Interviewer: The target is a CDI immunity protein domain-containing protein from Gilliamella.

Its sequence is: MSNKIEWLSKVEKYIIENGGVDLYYLLETMYNEEKMNFLQFIYDASRGIGCDVHEGLGYALDQDYDSPDDFKNVDFYVGEMDSSELTPQHFVELMQVISDSYIDAHPKDKASIEHYMSKLRERYS

The starting minibinder is: MDEDDEELLFELYDEFIERNGGDPDAFDLKEFTKFVQKYFKENGYSELALYRFIGLIYEEFSQ

Here is the predicted structure of the unmutated complex.
Amino acid sequence: MSNKIEWLSKVEKYIIENGGVDLYYLLETMYNEEKMNFLQFIYDASRGIGCDVHEGLGYALDQDYDSPDDFKNVDFYVGEMDSSELTPQHFVELMQVISDSYIDAHPKDKASIEHYMSKLRERYS
Amino acid sequence: MDEDDEELLFELYDEFIERNGGDPDAFDLKEFTKFVQKYFKENGYSELALYRFIGLIYEEFSQ
Repeated sequence: MSNKIEWLSKVEKYIIENGGVDLYYLLETMYNEEKMNFLQFIYDASRGIGCDVHEGLGYALDQDYDSPDDFKNVDFYVGEMDSSELTPQHFVELMQVISDSYIDAHPKDKASIEHYMSKLRERYS
Repeated sequence: MDEDDEELLFELYDEFIERNGGDPDAFDLKEFTKFVQKYFKENGYSELALYRFIGLIYEEFSQ
């Protein structure tokens, strides 16, 4: 229990049940390794840039490809597991849910998060 | 990694090696990952528990 962050764990069931287990695990791991910076995470996502948490865990968005037009699905790499399929539009929906919970816990970041969510939604509309 | 997770990890590892010719030098982490995925599905583990466990096996066996 002490290893969980409340704003993320509050939406755990919803995210996992709606195809977001990769995303949830990635964020959970970022927190557990003291690498969590959600504002930076969503800023990068709004620019089409994923992240690497550590060797064997990360995800990619369109600007991570040599040709961004090759981007079809949000690609997570989790150890040697085959990638699951998550559409960019569904990724945006999951990120909105997570962002809303983050804002409840961090109200001073609301304007920035909403701005980046708006850009992310426009990017993958 | 707690002792129960480590015990399960190496029990599955030993079983995987035995099923695949008993040759540890031929160990393939990607195939072991698939074996663990199947085991977790067949034994009713949650999807998140699987992901956490896959992280552990990668940490132990990736080199």

Designer: All structures and binding effects discussed here are computed predictions, and none is an experimental measurement.

Interviewer: The first mutant has phenylalanine in place of Gln37, which lies against the target's Met81 from the binder's second helix. What happens?

Designer: It is predicted to bind worse than the starting design, which remains our reference, and it has no reliable placement on the target. Aromatic rings often pair well with methionine, but this one may be too bulky or rigid for the spot.

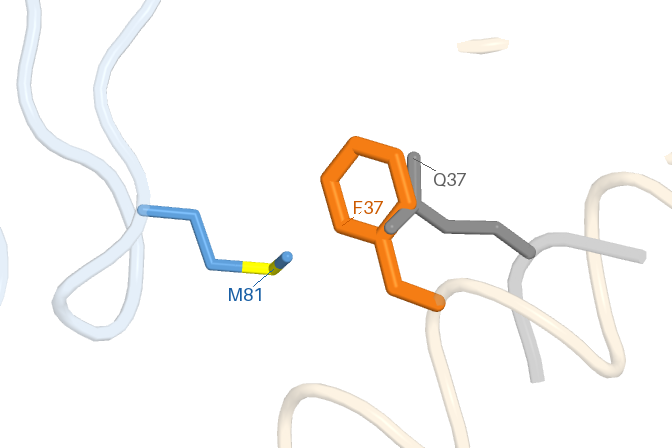
Phenylalanine in place of Gln37 near the target's Met81, with the old side chain gray, the new one orange and target residues blue. Throughout, dashed lines are the polar contacts of just the one model drawn; the text goes by what most predictions agree on, which may be fewer bonds.

Interviewer: In the binder's third helix, Arg52 touches the target's Tyr25 and forms a salt bridge with its Glu28. What about glycine there?

Designer: Predicted affinity falls, and the binding geometry becomes uncertain. Glycine has no side chain to supply either interaction, and its flexibility may also weaken the helix.

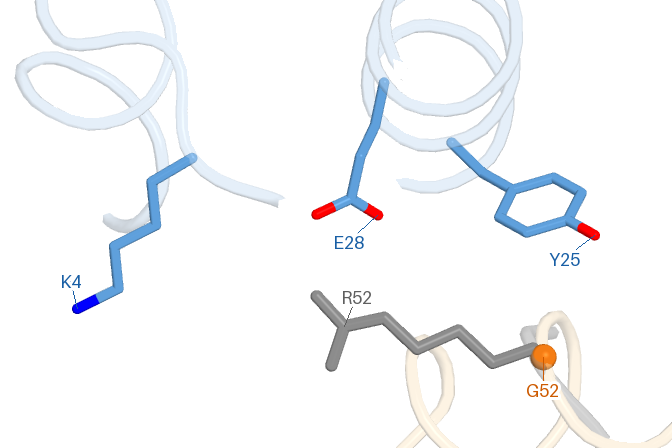
Glycine in place of Arg52, with the target's Lys4, Tyr25 and Glu28.

Interviewer: And phenylalanine in place of Leu29, which rests against the target's Glu80 from the second helix?

Designer: The predicted effect is negative, with no dependable bound arrangement. Both side chains are hydrophobic, so I suspect shape: a broad, flat ring may not fit where the branched leucine does.

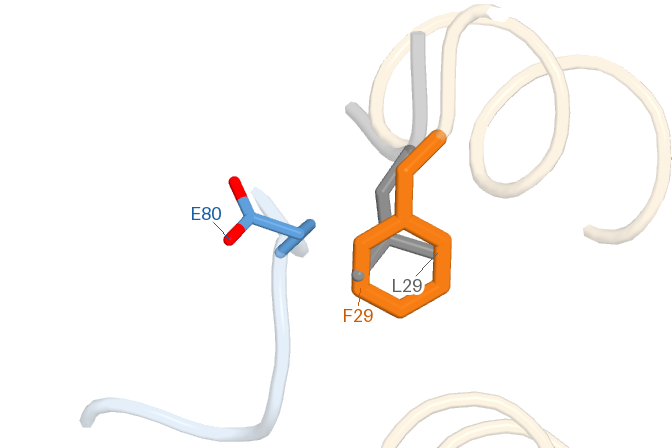
Phenylalanine in place of Leu29, beside the target's Glu80.

Interviewer: One turn along, the binder's Thr33 touches the target's Glu80 and Met81. How does leucine fare?

Designer: That mutant is predicted to bind worse, and where it sits is unclear. Leucine is larger than threonine and lacks its hydroxyl, so it could crowd this target loop or suit its polar surroundings less well.

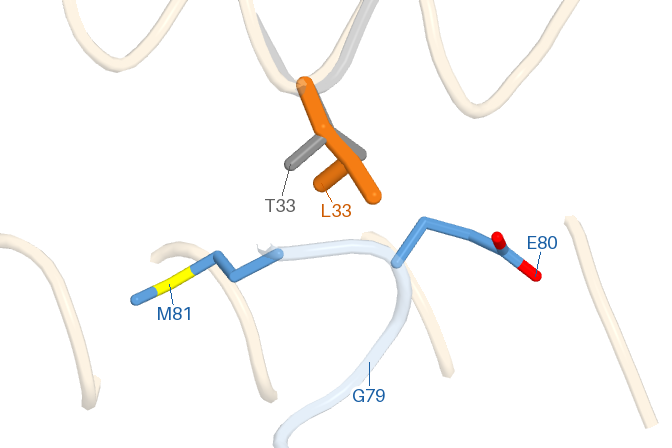
Leucine in place of Thr33, overlaid on the earlier design's pose, with the target's Gly79, Glu80 and Met81.

Interviewer: The binder's Lys30 contacts Glu80 on that loop and makes a salt bridge to Asp82. Suppose it becomes proline?

Designer: Predicted affinity falls, and no convincing complex emerges. Proline removes a positive charge facing acidic residues, and it lacks the backbone amide hydrogen that helices use for hydrogen bonding. Either could be responsible.

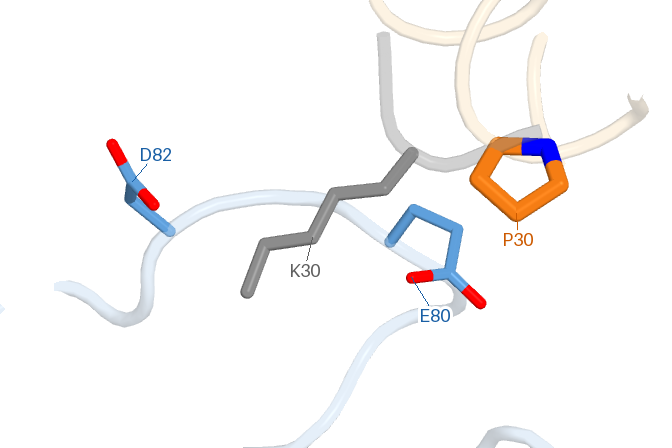
Proline in place of Lys30, with the target's Glu80 and Asp82.

Interviewer: Tyr51, in the binder's third helix, touches the target's Val21, Asp22, Tyr25, Val78 and Met81, and hydrogen-bonds to Asp22. What does arginine do there?

Designer: The predicted effect is strongly positive, and this mutant becomes the reference. Arg51 still lies against Val21, Tyr25, Val78 and Met81, but now forms a salt bridge with Asp22 and a backbone hydrogen bond with Tyr25. Arginine probably suits both sides of this site's chemistry: its long carbon stem meets the hydrophobic residues while its charged tip pairs with the aspartate.

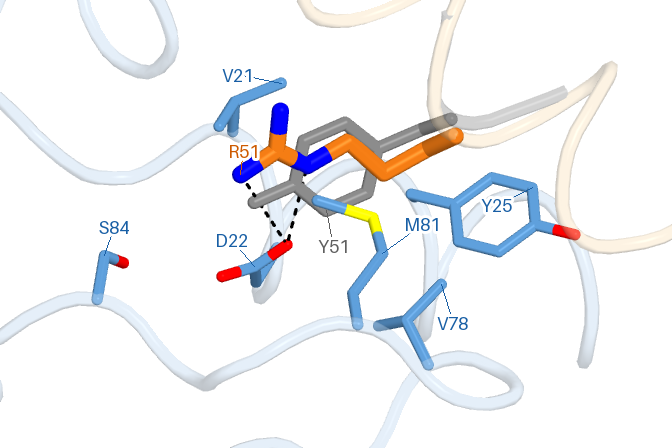
Arginine in place of Tyr51, among the target's Val21, Asp22, Tyr25, Val78, Met81 and Ser84.

Interviewer: What if serine takes the place of that Arg51, with its bridge to the target's Asp22 and its hydrophobic neighbors?

Designer: It is predicted to bind far worse than the new reference, and its position on the target is unresolved. Serine can hydrogen-bond, but it is uncharged and probably too short to span the site.

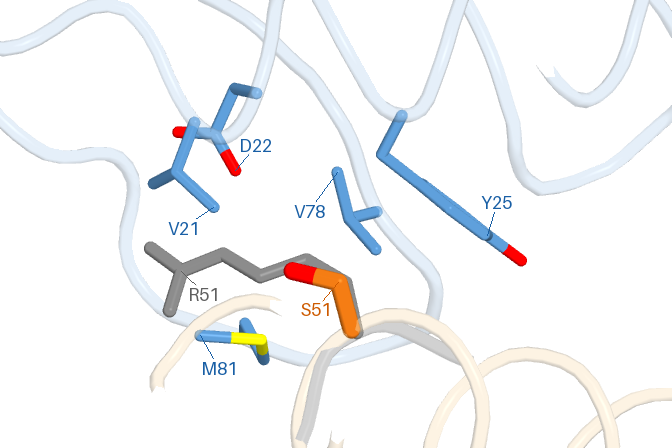
Serine in place of Arg51, overlaid on the earlier design's pose, with the target's Val21, Asp22, Tyr25, Val78 and Met81.

Interviewer: Back to the binder's Arg52, which meets the target's Tyr25 and pairs with its Glu28. What about glutamate?

Designer: Predicted affinity falls. Glu52 keeps contact with Tyr25 and reaches the target's Met1, but it puts a negative charge close to Glu28, where repulsion is likely. Glycine and glutamate both give up the salt bridge, which suggests that positive charge is valuable here.

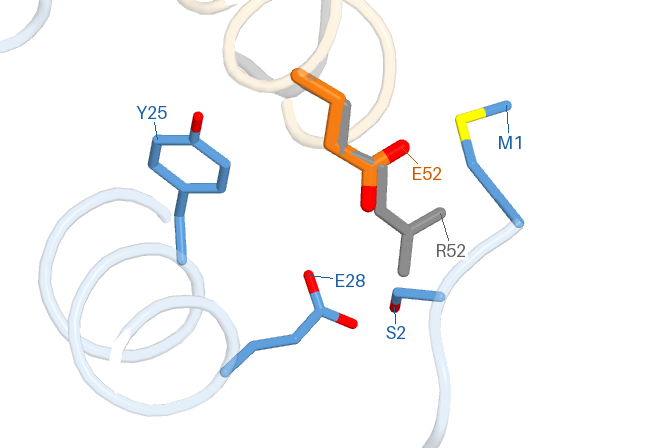
Glutamate in place of Arg52, with the target's Met1, Ser2, Tyr25 and Glu28.

Interviewer: Next is valine in place of Arg51, the binder residue that bridges to the target's Asp22 and touches the hydrophobic group around Val78.

Designer: The predicted effect is strongly negative. Valine still touches the target's Val21, Tyr25, Val78 and Met81, but the salt bridge and backbone hydrogen bond disappear. Elsewhere, the binder's Leu48 loses the target's Tyr25, and the binder's Tyr58 loses the target's Glu80. I infer that arginine's polar interactions help seat the whole helix.

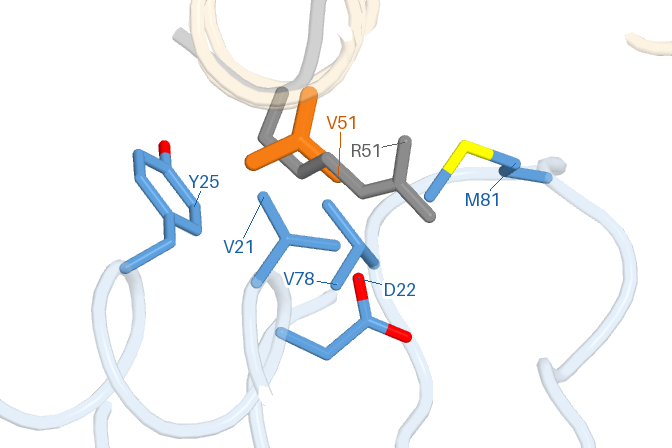
Valine in place of Arg51, with the target's Val21, Asp22, Tyr25, Val78 and Met81.

Interviewer: Glu47, also in the binder's third helix, lies against the target's Val21. How does glutamine compare?

Designer: It is predicted to bind worse, although Gln47 still touches Val21. The substitution keeps roughly the same shape and removes a negative charge, so that charge may matter, but the contacts don't show why.

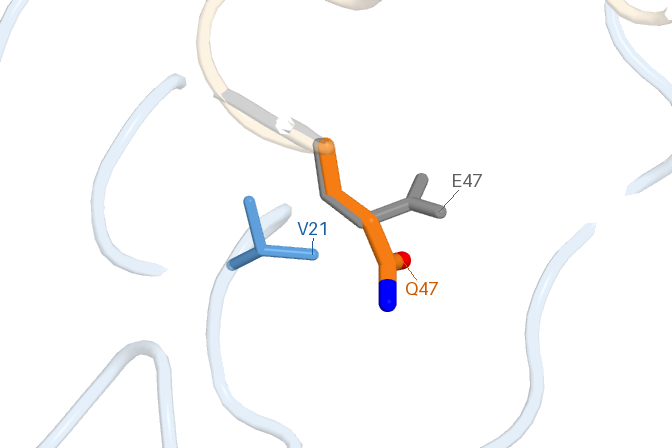
Glutamine in place of Glu47, beside the target's Val21.

Interviewer: The binder's Ile54 sits against the target's Val78 and Met81. What happens with arginine?

Designer: Predicted affinity falls sharply, and the complex can't be modelled with confidence. Isoleucine offers these nonpolar residues a compact hydrophobic surface. Arginine probably fits poorly, and may bury its charge without a partner.

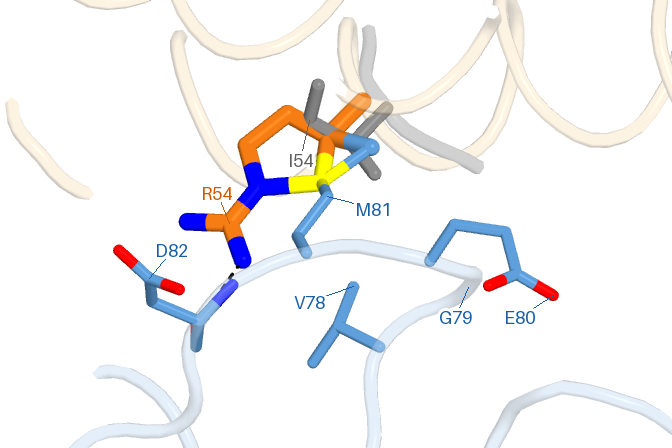
Arginine in place of Ile54, with the target's Val78, Gly79, Glu80, Met81 and Asp82.

Interviewer: In the reference, the binder's Leu48 contacts the target's Ile16, Val21, Tyr24 and Tyr25. And asparagine in its place?

Designer: That mutant is predicted to bind much worse, with no trustworthy orientation. Asparagine is close to leucine in size, but its amide favors water or hydrogen-bond partners, making it a likely mismatch for this largely hydrophobic patch.

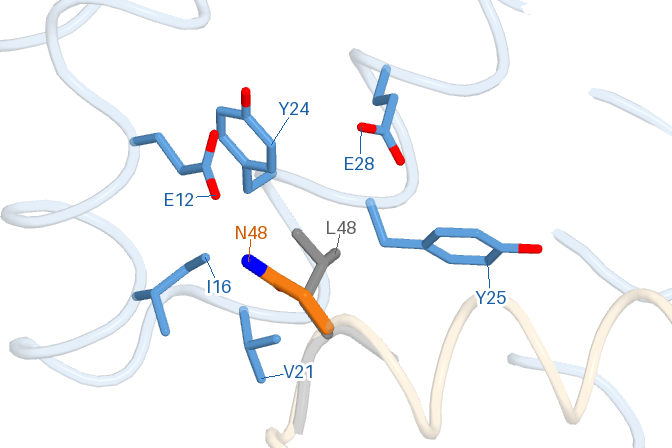
Asparagine in place of Leu48, overlaid on the earlier design's pose, with the target's Glu12, Ile16, Val21, Tyr24, Tyr25 and Glu28.

Interviewer: What about tyrosine in place of Leu48, facing those same aliphatic and aromatic target residues?

Designer: Here too the predicted effect is strongly negative, and the docking is uncertain. The ring may be too large, or its hydroxyl poorly accommodated. Together with asparagine, it suggests that the patch selects for both moderate size and nonpolar character.

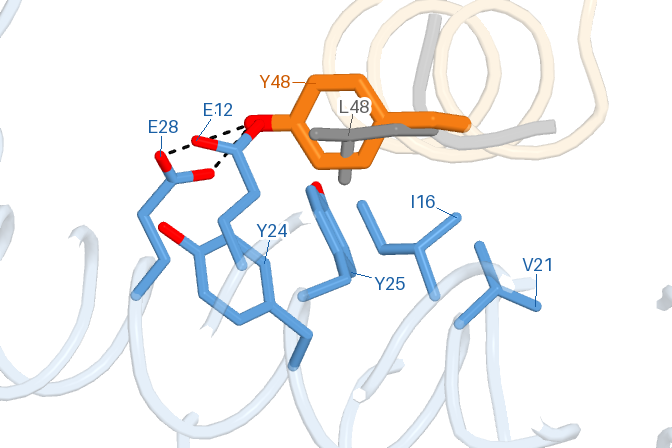
Tyrosine in place of Leu48, with the target's Glu12, Ile16, Val21, Tyr24, Tyr25 and Glu28.

Interviewer: Now leucine in place of Arg51, which pairs with the target's Asp22 amid Val21, Tyr25, Val78 and Met81?

Designer: Predicted affinity falls steeply, and no clear binding mode appears. Leucine is hydrophobic but has nothing to offer Asp22. Serine, valine, leucine and the original tyrosine all trail arginine, which points to its combination of reach and positive charge.

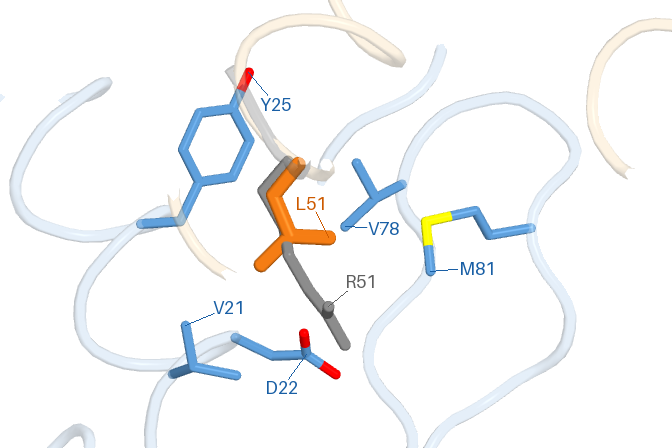
Leucine in place of Arg51, with the target's Val21, Asp22, Tyr25, Val78 and Met81.

Interviewer: How does the binder do with phenylalanine in place of Glu47, next to the target's Val21?

Designer: It is predicted to bind far worse, without a well-defined placement. A hydrophobic neighbor evidently doesn't guarantee that a hydrophobic substitution helps. Like glutamine, phenylalanine removes the charge, and its bulk might account for the larger loss.

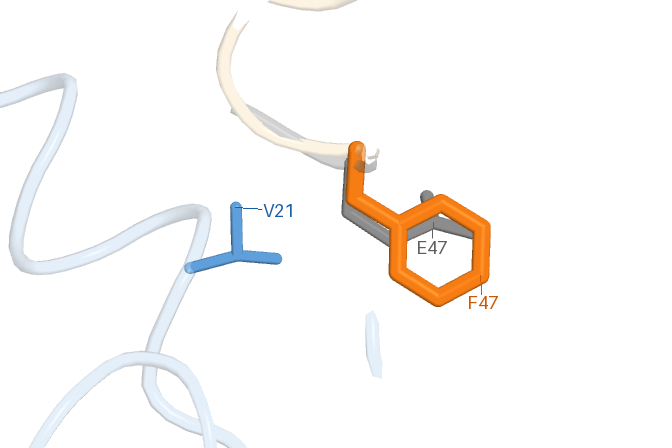
Phenylalanine in place of Glu47, beside the target's Val21.

Interviewer: Phe10, in the binder's first helix, has no consistent contact with the target. What does tyrosine do there?

Designer: The predicted effect is positive, so this mutant, which also carries Arg51, becomes the reference. Tyr10 makes no lasting contact with the target either, leaving the gain unexplained by the interface. The added hydroxyl might help the binder's own fold, but that is a guess.

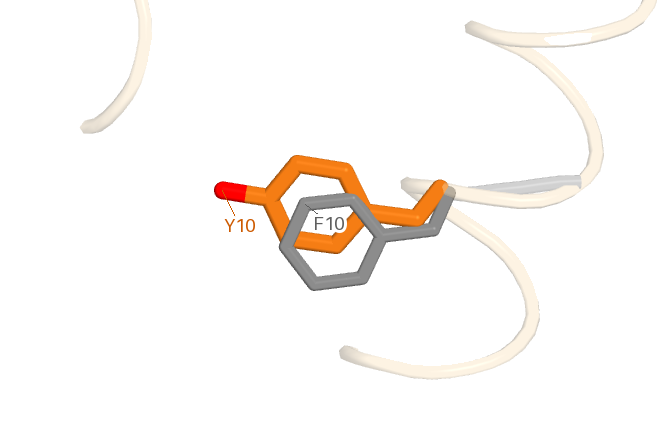
Tyrosine in place of Phe10, with no target residue near enough to be drawn.

Interviewer: And phenylalanine in place of Ile54, the binder residue against the target's Val78 and Met81?

Designer: Predicted affinity falls a long way. Phe54 touches Met81 but no longer Val78. The binder's Lys30 also loses its salt bridge to the target's Asp82, while the binder's Gln37 and Tyr58 part from the target's Met81 and Glu80, respectively. The ring probably pushes the binder away from this loop. Given the arginine result too, the site seems to have little room for anything larger than isoleucine.

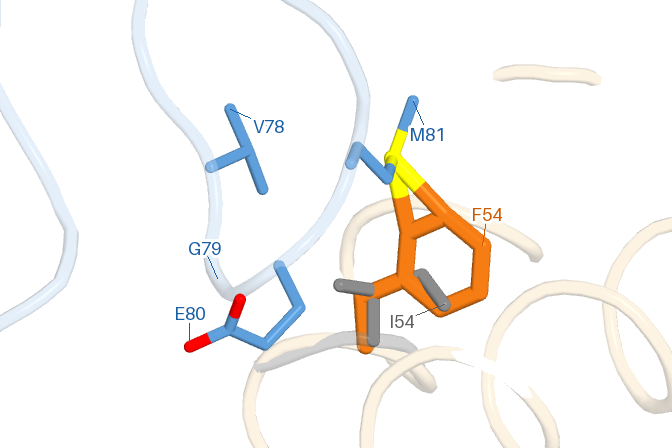
Phenylalanine in place of Ile54, with the target's Val78, Gly79, Glu80 and Met81.

Interviewer: Glu59, in the binder's third helix, doesn't regularly touch the target. What about aspartate?

Designer: Predicted affinity is essentially unchanged, and the reference keeps Glu59. Aspartate forms no persistent contact either, so shortening the side chain while keeping its charge probably matters little here.

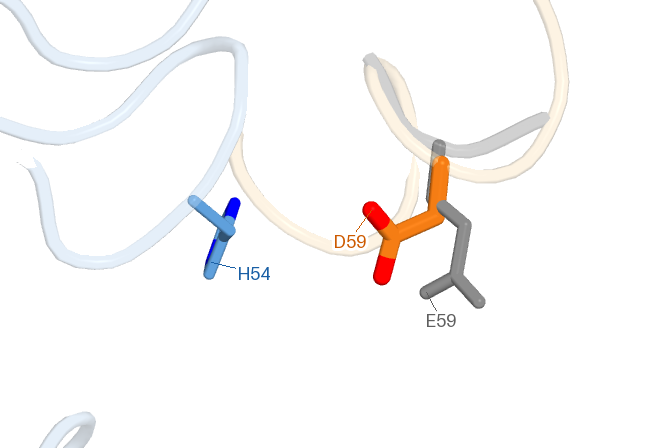
Aspartate in place of Glu59, with the target's His54.

Interviewer: Which design comes out best overall?

Designer: The one with arginine in place of Tyr51 and tyrosine in place of Phe10. It is predicted to bind far better than the starting design, with a confidently modelled interface.

Its sequence is: MDEDDEELLYELYDEFIERNGGDPDAFDLKEFTKFVQKYFKENGYSELALRRFIGLIYEEFSQ

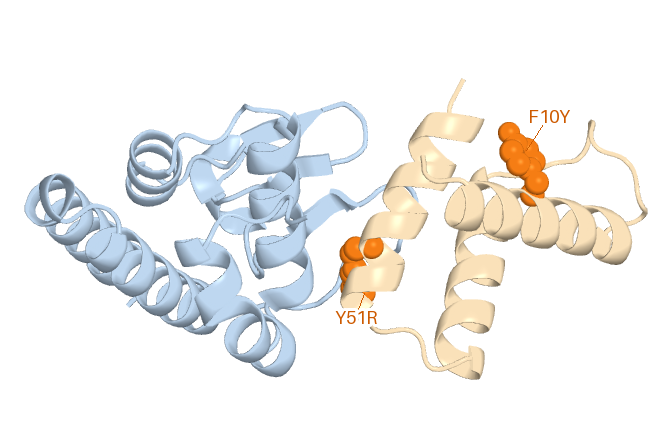
The final complex, with the target pale blue, the binder pale orange and the side chains that differ from the start as orange spheres.

Interviewer: So what does this target want from a binder?

Designer: The predictions favor snug hydrophobic contacts combined with well-placed positive charges. On the binder's third helix, they favor arginine at 51, reaching the target's Asp22 across a hydrophobic surface, and arginine at 52, pairing with its Glu28. Moderately sized aliphatic side chains do best nearby: Leu48 against the target's Ile16, Val21, Tyr24 and Tyr25, and Ile54 against its Val78 and Met81. The binder's Tyr58 meets the target's Glu55, Gly56, Gly79 and Glu80, though no mutant tests it.

On the binder's second helix, Leu29, Lys30, Thr33 and Gln37 hold the target loop from Glu80 to Asp82, with the lysine supplying a salt bridge. Each beats the single alternative tried. The binder's Glu47 and Tyr10 are also favored, for reasons that remain unclear.

The predictions argue against bulkier replacements at binder positions 29, 33, 37, 47, 48 and 54, polar side chains at 48 and 54, proline at 30, and giving up the positive charge at 51 or 52.